Biochemist: The target is the Streptomyces ATP-dependent Clp protease ATP-binding subunit ClpA, possibly just one domain of it: MDRMAHDTTPCTTPRFDALVAEAGRIAVSLGHRHTGAEHLMLALLRDPDAVPTQVLAELVEPSDIDKRLLTLVTSPTYHENRHTDRPRP

The starting binder is a nanobody, numbered sequentially along its chain: QVQLQESGGGLVQPGGSLRLSCAASGSISNILVMGWYRQAPGKQREPVAISDIDGFALYAEPVKGRFTISRDNAQNKVYLQMNSLKPEDTAVYYCWLLLDEGLRQSWGQGTQVTVSS

Predicted structure:
Amino acid sequence: MDRMAHDTTPCTTPRFDALVAEAGRIAVSLGHRHTGAEHLMLALLRDPDAVPTQVLAELVEPSDIDKRLLTLVTSPTYHENRHTDRPRP
Amino acid sequence: QVQLQESGGGLVQPGGSLRLSCAASGSISNILVMGWYRQAPGKQREPVAISDIDGFALYAEPVKGRFTISRDNAQNKVYLQMNSLKPEDTAVYYCWLLLDEGLRQSWGQGTQVTVSS
Repeated sequence: MDRMAHDTTPCTTPRFDALVAEAGRIAVSLGHRHTGAEHLMLALLRDPDAVPTQVLAELVEPSDIDKRLLTLVTSPTYHENRHTDRPRP
Repeated sequence: QVQLQESGGGLVQPGGSLRLSCAASGSISNILVMGWYRQAPGKQREPVAISDIDGFALYAEPVKGRFTISRDNAQNKVYLQMNSLKPEDTAVYYCWLLLDEGLRQSWGQGTQVTVSS
């Protein structure tokens, strides 16, 4: 019988852990003080071996998504939204 | 290593126009985004306008309709045409770019724009 009473969360893989770390590095490289879904998506798009990236590449050019996303996360509108999403100083 | 050189700043009366230019040189990889930031006295540096390689551009709300960003990808240059200038546009304007490799940023030294009677 399986005794799994203490651990209901699946383990993460080394590739998943590396993607999360890369998302953080991307946020730092862009001068962002928070890591969000947009940074994880950028990390994923730039990992040609990831299954989701391979699937995307069959449907669209991943570099087109990457380019547009980078433009948006470096935009003035993104800058303003990050200030409104933060607790007040 | 990438070097950015701005030009075109100066003193202009309200309602006037200026065109800023910036040239990138050095160890240039693929430049994904180029643009302009500004910093007014006592304020934080803020993005003004950015453009990707295909000319998709985004602007800060206070400058929409007055400023136009454009790129010369063959010469690795970016421009900011500033029309209908107002005193609140007074700032140091910085050229900025984002390299594909490592998503590294590079900054110019800045050019002063002063809008005053």

Where does it sit?

Structural biologist: On a mostly helical surface comprising target I26, S29 to G31, R46 and much of the stretch from S63 to E80. The nanobody's CDR2 lies along target K67 to S75, while CDR3 reaches L30, R46, L70 and T74. All structures and outcomes here are computed rather than measured, with each change judged by how a prediction rates the interface.

Biochemist: Each variant is built on the best design so far, the incumbent, and compared with it. What does G102I do in CDR3?

Structural biologist: The modelled interface improves, making this the incumbent. Glycine's backbone hydrogen bonds to target R25 and S29 disappear, and isoleucine only grazes S29. However, binder L32 and L103 gain contact with target L70 and L30 respectively, and binder E101 makes a backbone bond to target R46 as D100 loses its salt bridge there. The benefit may come from the loop resettling.

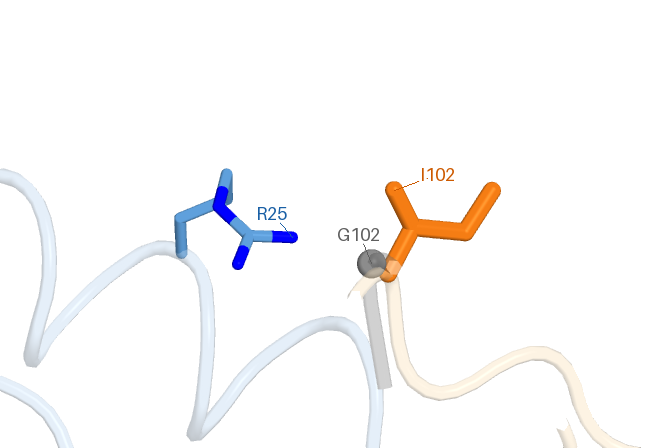
G102I near target R25, with the old side chain gray, the new one orange and target residues blue. Dashes in these pictures mark polar contacts in a single prediction; some don't hold up in repeat predictions, and the text doesn't count them.

Biochemist: And Q105I, further along that loop?

Structural biologist: The interface deteriorates sharply in the model. Glutamine hydrogen-bonds to the backbone of target S29, whereas isoleucine simply rests against target L30. Its side chain cannot form hydrogen bonds, so I infer that a polar group matters here.

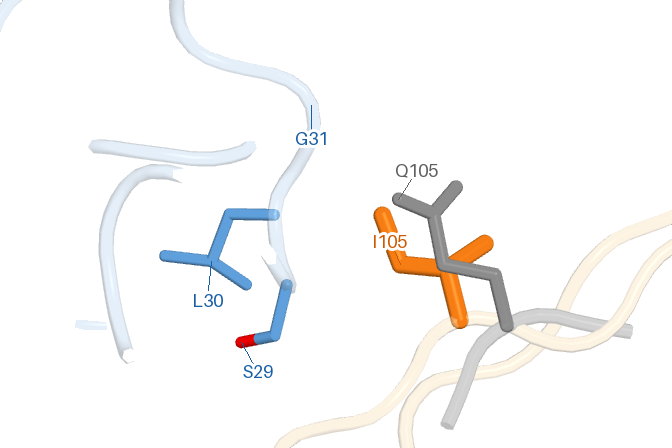
Q105I beside target S29, L30 and G31.

Biochemist: What about Y59F in CDR2?

Structural biologist: The modelled interface is essentially unchanged, so tyrosine stays. Either ring only brushes target P76, and the hydroxyl appears to contribute little.

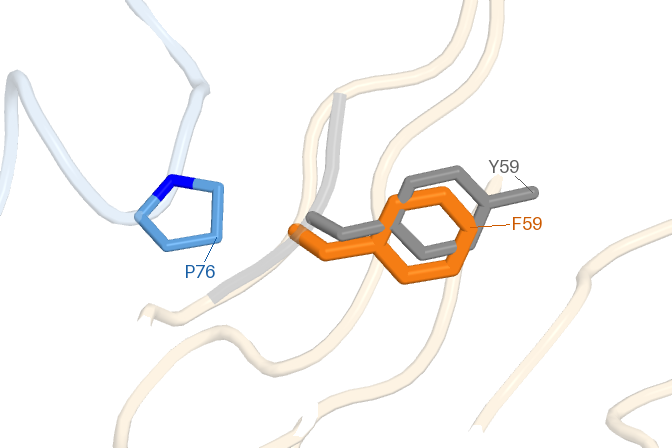
Y59F next to target P76.

Biochemist: How does D54W fare, also in CDR2?

Structural biologist: It brings a large deterioration. Aspartate forms a salt bridge with target K67, while the tryptophan variant cannot be placed reliably. Lost charge or added bulk could be responsible, but there are no dependable contacts to distinguish them.

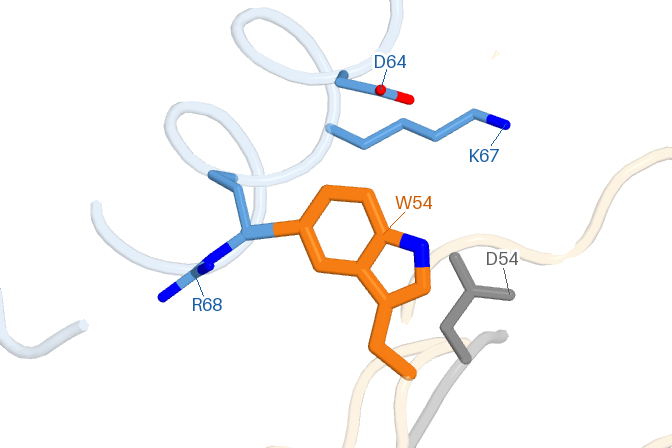
D54W with target D64, K67 and R68.

Biochemist: Suppose the change is L58H, in the same loop.

Structural biologist: The modelled interface deteriorates. Leucine lies across target T71, L72 and S75, and histidine retains only T71. Neighboring contacts shift too, with binder F56 leaving target R68. The ring probably fits less well, without forming a compensating hydrogen bond.

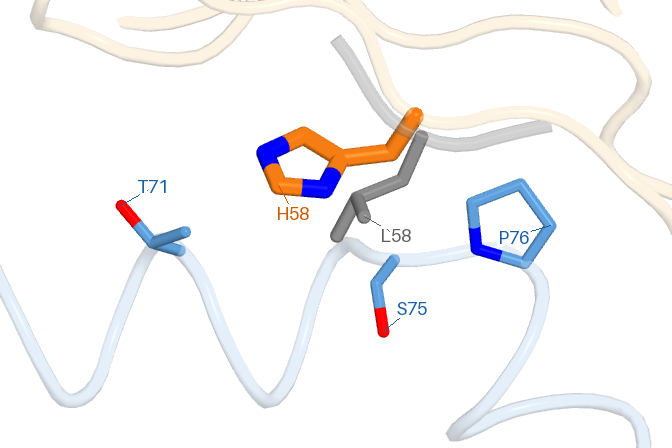
L58H with target T71, S75 and P76, the old binder laid onto the new pose.

Biochemist: What happens with D52T, earlier in CDR2?

Structural biologist: The predicted interface deteriorates severely. Aspartate sits against target K67, but with threonine the binder's position becomes uncertain. Removing the charge or adding a branch near the backbone might unsettle the loop, though the contacts cannot establish that.

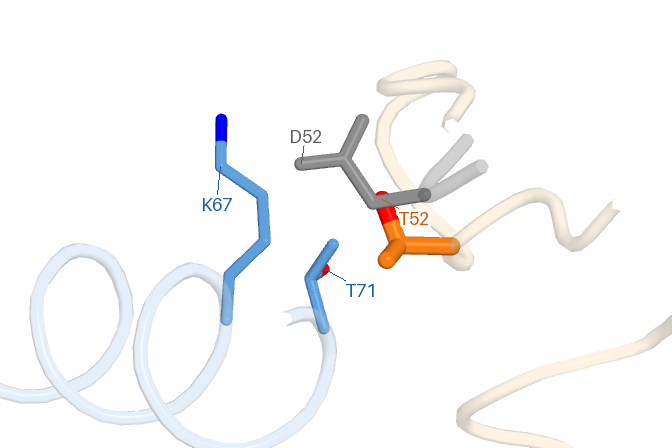
D52T near target K67 and T71.

Biochemist: And W96T, at the base of CDR3?

Structural biologist: Here the modelled interface deteriorates greatly. Tryptophan leans on target T74, and the threonine variant yields no trustworthy arrangement. The large ring plausibly fills space or supports CDR3 in a way a small side chain cannot.

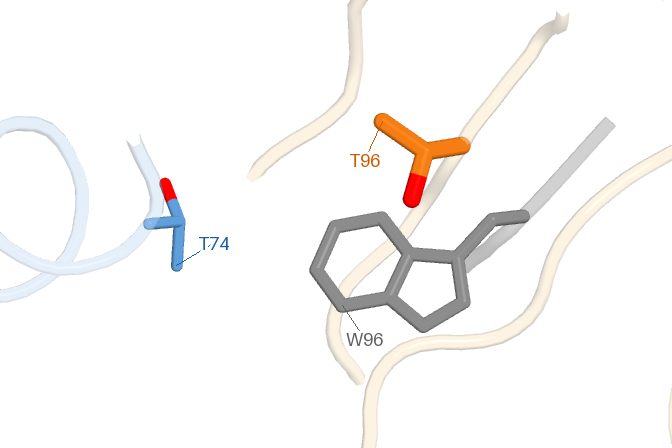
W96T beside target T74.

Biochemist: What do L99E, D100Y and E101D do together in CDR3?

Structural biologist: They improve the modelled interface, and all three enter the incumbent. Position 99 has no lasting target contact before or after, and 101 keeps its backbone bond to target R46. Where D100 has no stable partner, tyrosine hydrogen-bonds to target D66 and lies against D66, K67 and L70. A neutral ring should suit that partly acidic, partly hydrophobic patch, but the credit belongs to the set. Binder D54 loses its salt bridge to target K67, so that pairing seems dispensable.

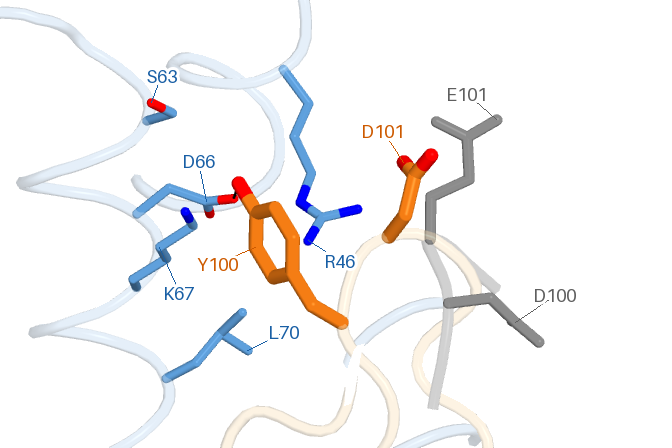
D100Y and E101D with target R46, D66, K67 and L70.

Biochemist: Back in CDR2, what about Y59S?

Structural biologist: The prediction hardly moves, and Y59 remains. Tyrosine skims target P76 and T77, serine just P76. Even the ring seems unnecessary at this peripheral position.

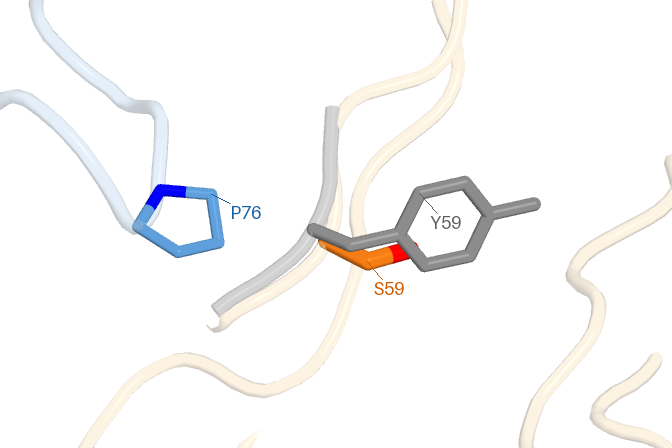
Y59S next to target P76.

Biochemist: And its neighbor, with L58D?

Structural biologist: The modelled interface improves, giving a new incumbent. Leucine by now contacts only target S75. Aspartate touches S75 and P76 and hydrogen-bonds to target T77, including its backbone, while binder D52 gains a bond to target T71. A short carboxylate seems to satisfy donors here that neither leucine nor histidine engages.

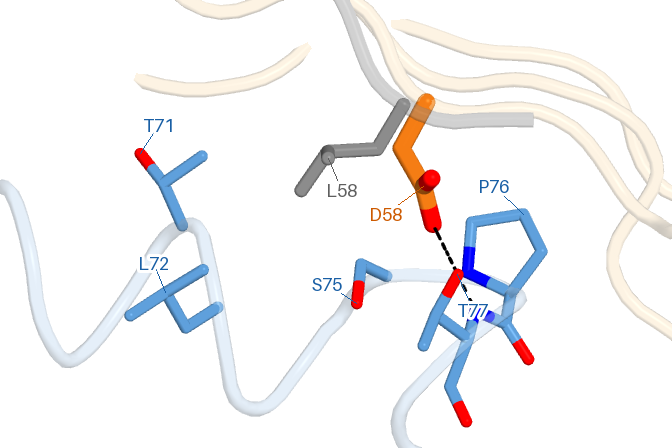
L58D with target T71, S75, P76 and T77.

Biochemist: How does the combination of I50Y, Y100F and Q105R turn out?

Structural biologist: The predicted interface deteriorates markedly. In CDR2, Y50 adds target T71 and T74 to isoleucine's contacts and bonds to the T71 backbone. F100 keeps the ring's packing but loses the hydrogen bond to target D66. R105 retains glutamine's bond to the target S29 backbone but drops the one to L30. Those polar losses may outweigh the added contact, although no change is isolated.

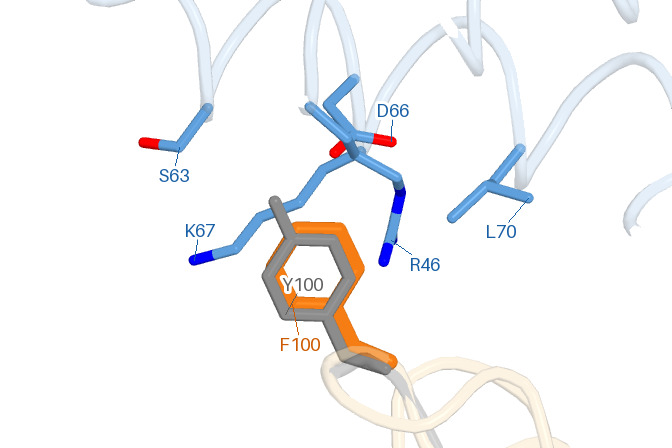
Y100F with target R46, D66, K67 and L70.

Biochemist: What about I50L, Y59T and L98V together?

Structural biologist: That set makes the modelled interface deteriorate. Position 50 trades target P76 for T74, and 59 stays marginal. In CDR3, the shorter V98 loses leucine's contact with target L30, and binder D52 also loses its bond to target T71. Given the tolerance at 59, I suspect the other two changes.

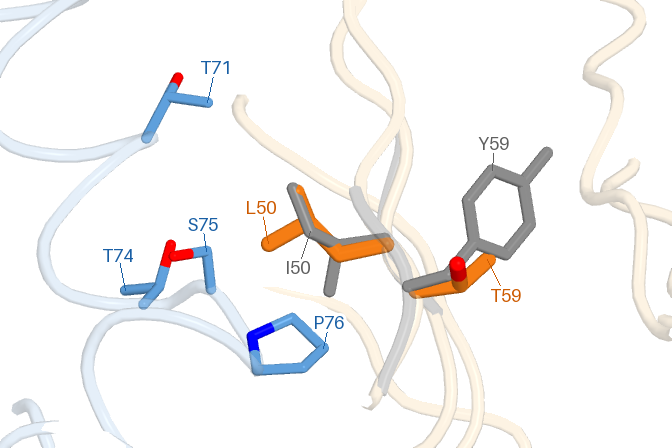
I50L and Y59T near target T71, T74, S75 and P76.

Biochemist: And L98G alone?

Structural biologist: The deterioration in the model is large. Glycine gives up the hydrophobic contact with target L30. Binder L103 shifts toward L30, leaving target I26 and R46, and binder Q105 loses its bond to the L30 backbone. Since valine also falls short of the target, leucine's reach probably helps seat this loop.

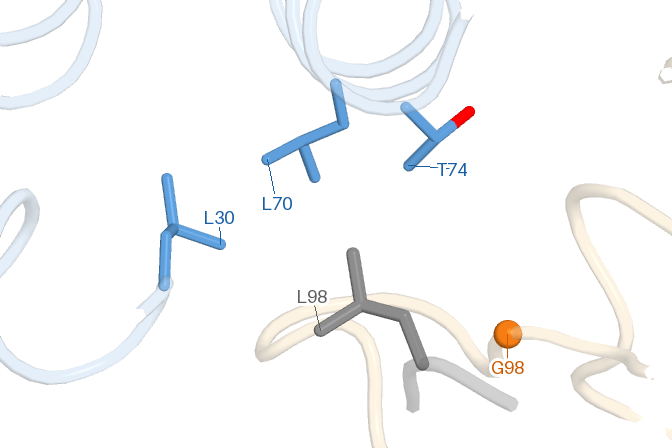
L98G with target L30, L70 and T74.

Biochemist: What if L32Y and V33W in CDR1 are combined with Y100T?

Structural biologist: The modelled interface deteriorates substantially. Y32 keeps target K67 but loses L70, while W33 spreads from target T71 onto K67 and L70. T100 retains L70 and the backbone bond to target R46, but loses D66 and K67. Binder D52 also leaves target T71. Bulkier CDR1 residues apparently cannot make up for the missing ring at 100, and may be disruptive themselves.

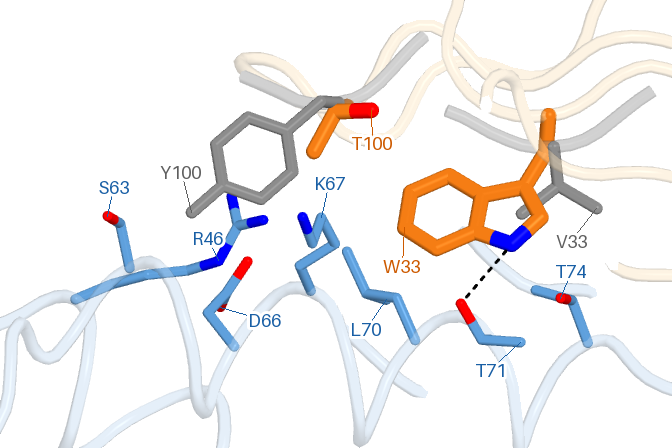
Y100T and V33W with target D66, K67, L70 and T71.

Biochemist: How does F56L fare in CDR2?

Structural biologist: The predicted interface holds about level, and F56 stays. Phenylalanine covers target T71 and L72, whereas leucine scarcely reaches T71. That packing appears to contribute little.

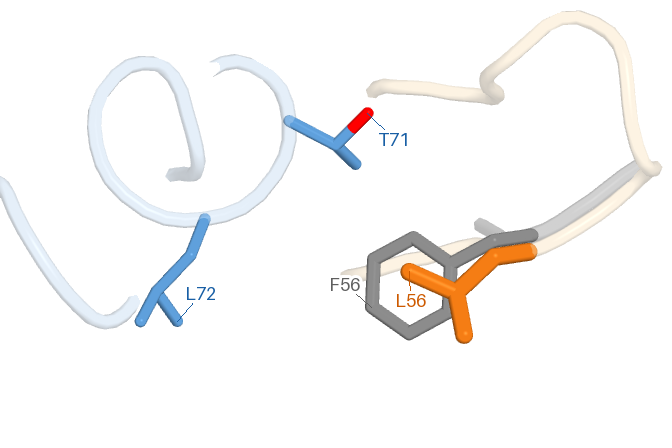
F56L beside target T71 and L72.

Biochemist: And V33I in CDR1?

Structural biologist: It makes no appreciable difference, so valine is retained. Isoleucine adds target T74 to the existing T71 contact, and binder D101 gains a salt bridge with target R46. The contacts do not explain why these additions bring no benefit.

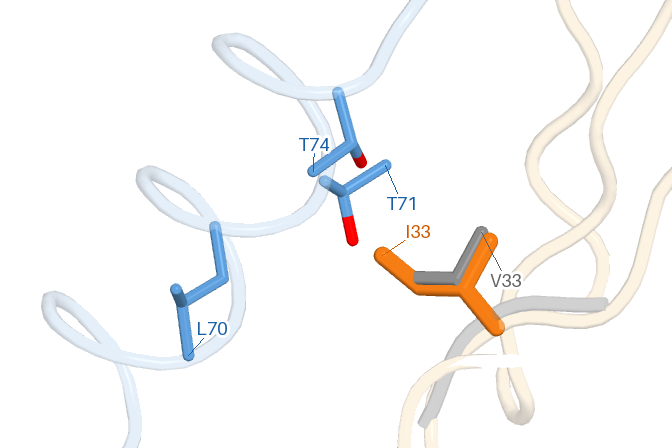
V33I with target L70, T71 and T74.

Biochemist: What does I50V do?

Structural biologist: The modelled interface is much the same, and the incumbent stands. Both side chains rest against target S75 and P76, so the smaller branched residue seems sufficient.

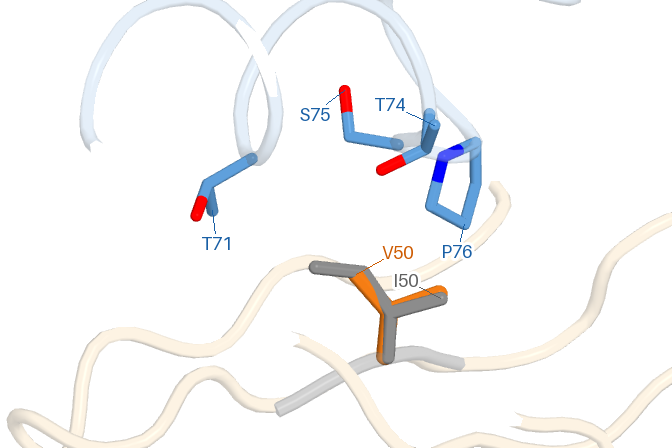
I50V near target T74, S75 and P76.

Biochemist: And Y100W?

Structural biologist: The result is roughly a tie, leaving tyrosine in place. Tryptophan preserves the hydrogen bonds to target R46 and D66, and its ring lies against target S63 and K67 rather than D66, K67 and L70. Both residues are aromatic hydrogen-bond donors, which may be why either serves.

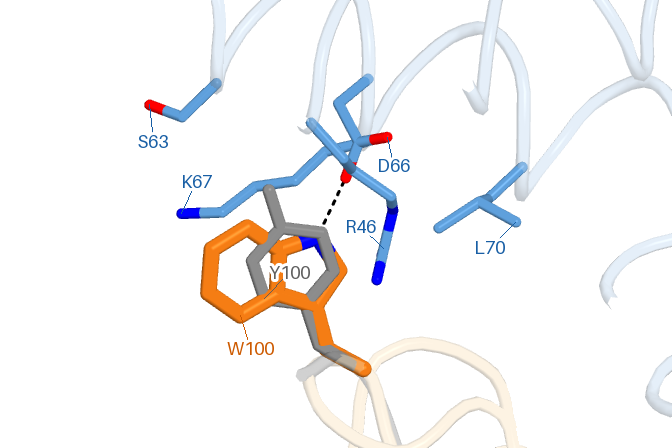
Y100W with target R46, S63, D66, K67 and L70.

Biochemist: What happens with D58L, Y100D and D101E, which restore the starting residues there?

Structural biologist: The modelled interface deteriorates steeply. L58 loses the hydrogen bonds to target T77. D100 forms a salt bridge with target R46, but replaces the ring's contacts with a negative charge near target D66. E101 only grazes R46. Even with binder D54 paired to target K67 again, salt bridges apparently cannot offset these losses. E99 is still present, so it does not sustain the earlier gains by itself.

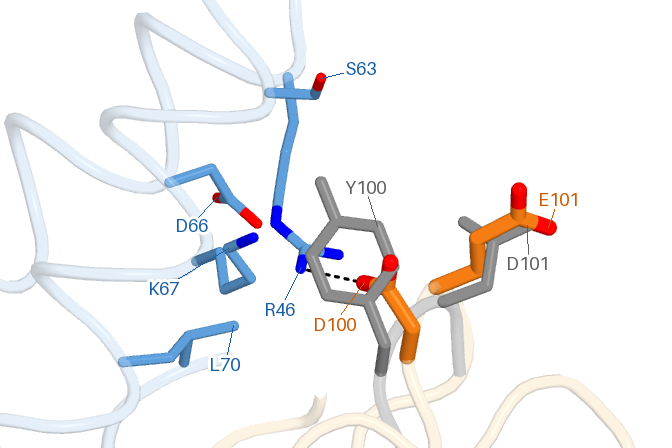
Y100D and D101E with target R46, D66, K67 and L70.

Biochemist: Which design is best overall?

Structural biologist: The one carrying L58D, L99E, D100Y, E101D and G102I. Its interface is confidently predicted and greatly improved over the start, though real binding remains unknown. Its sequence is: QVQLQESGGGLVQPGGSLRLSCAASGSISNILVMGWYRQAPGKQREPVAISDIDGFADYAEPVKGRFTISRDNAQNKVYLQMNSLKPEDTAVYYCWLLEYDILRQSWGQGTQVTVSS

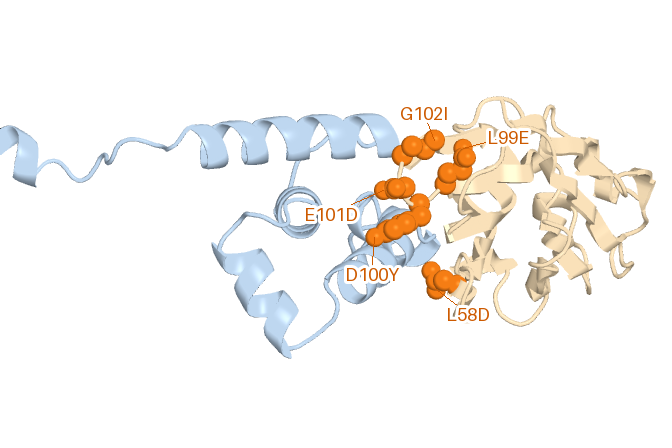
The final complex, with the target pale blue, the binder pale orange and side chains that differ from the start as orange spheres.

Biochemist: So what does this target want from a binder?

Structural biologist: The predictions favor hydrophobic packing combined with well-placed hydrogen bonds. In CDR3, that means a large ring at 96 against target T74, leucine at 98 reaching target L30, and glutamine at 105 bonding to the target backbone at S29 and L30. Position 100 suits tyrosine or tryptophan, donating a hydrogen bond to target D66. Isoleucine is preferred to glycine at 102, probably indirectly, while binder L103 covers target I26, R46 and L70, although it is never varied.

In CDR2, they favor aspartate at 58 facing target T77, retaining the aspartates at 52 and 54, and isoleucine or valine at 50. Position 59 is permissive, and 33 and 56 tolerate conservative changes.

They argue against shrinking 96 or 98, and against isoleucine at 105, threonine at 52, tryptophan at 54 and histidine at 58. Variants lacking an aromatic donor at 100 also fare poorly against tyrosine, though always alongside other changes. Extra contacts or salt bridges alone are an unreliable guide to a better modelled interface on this surface.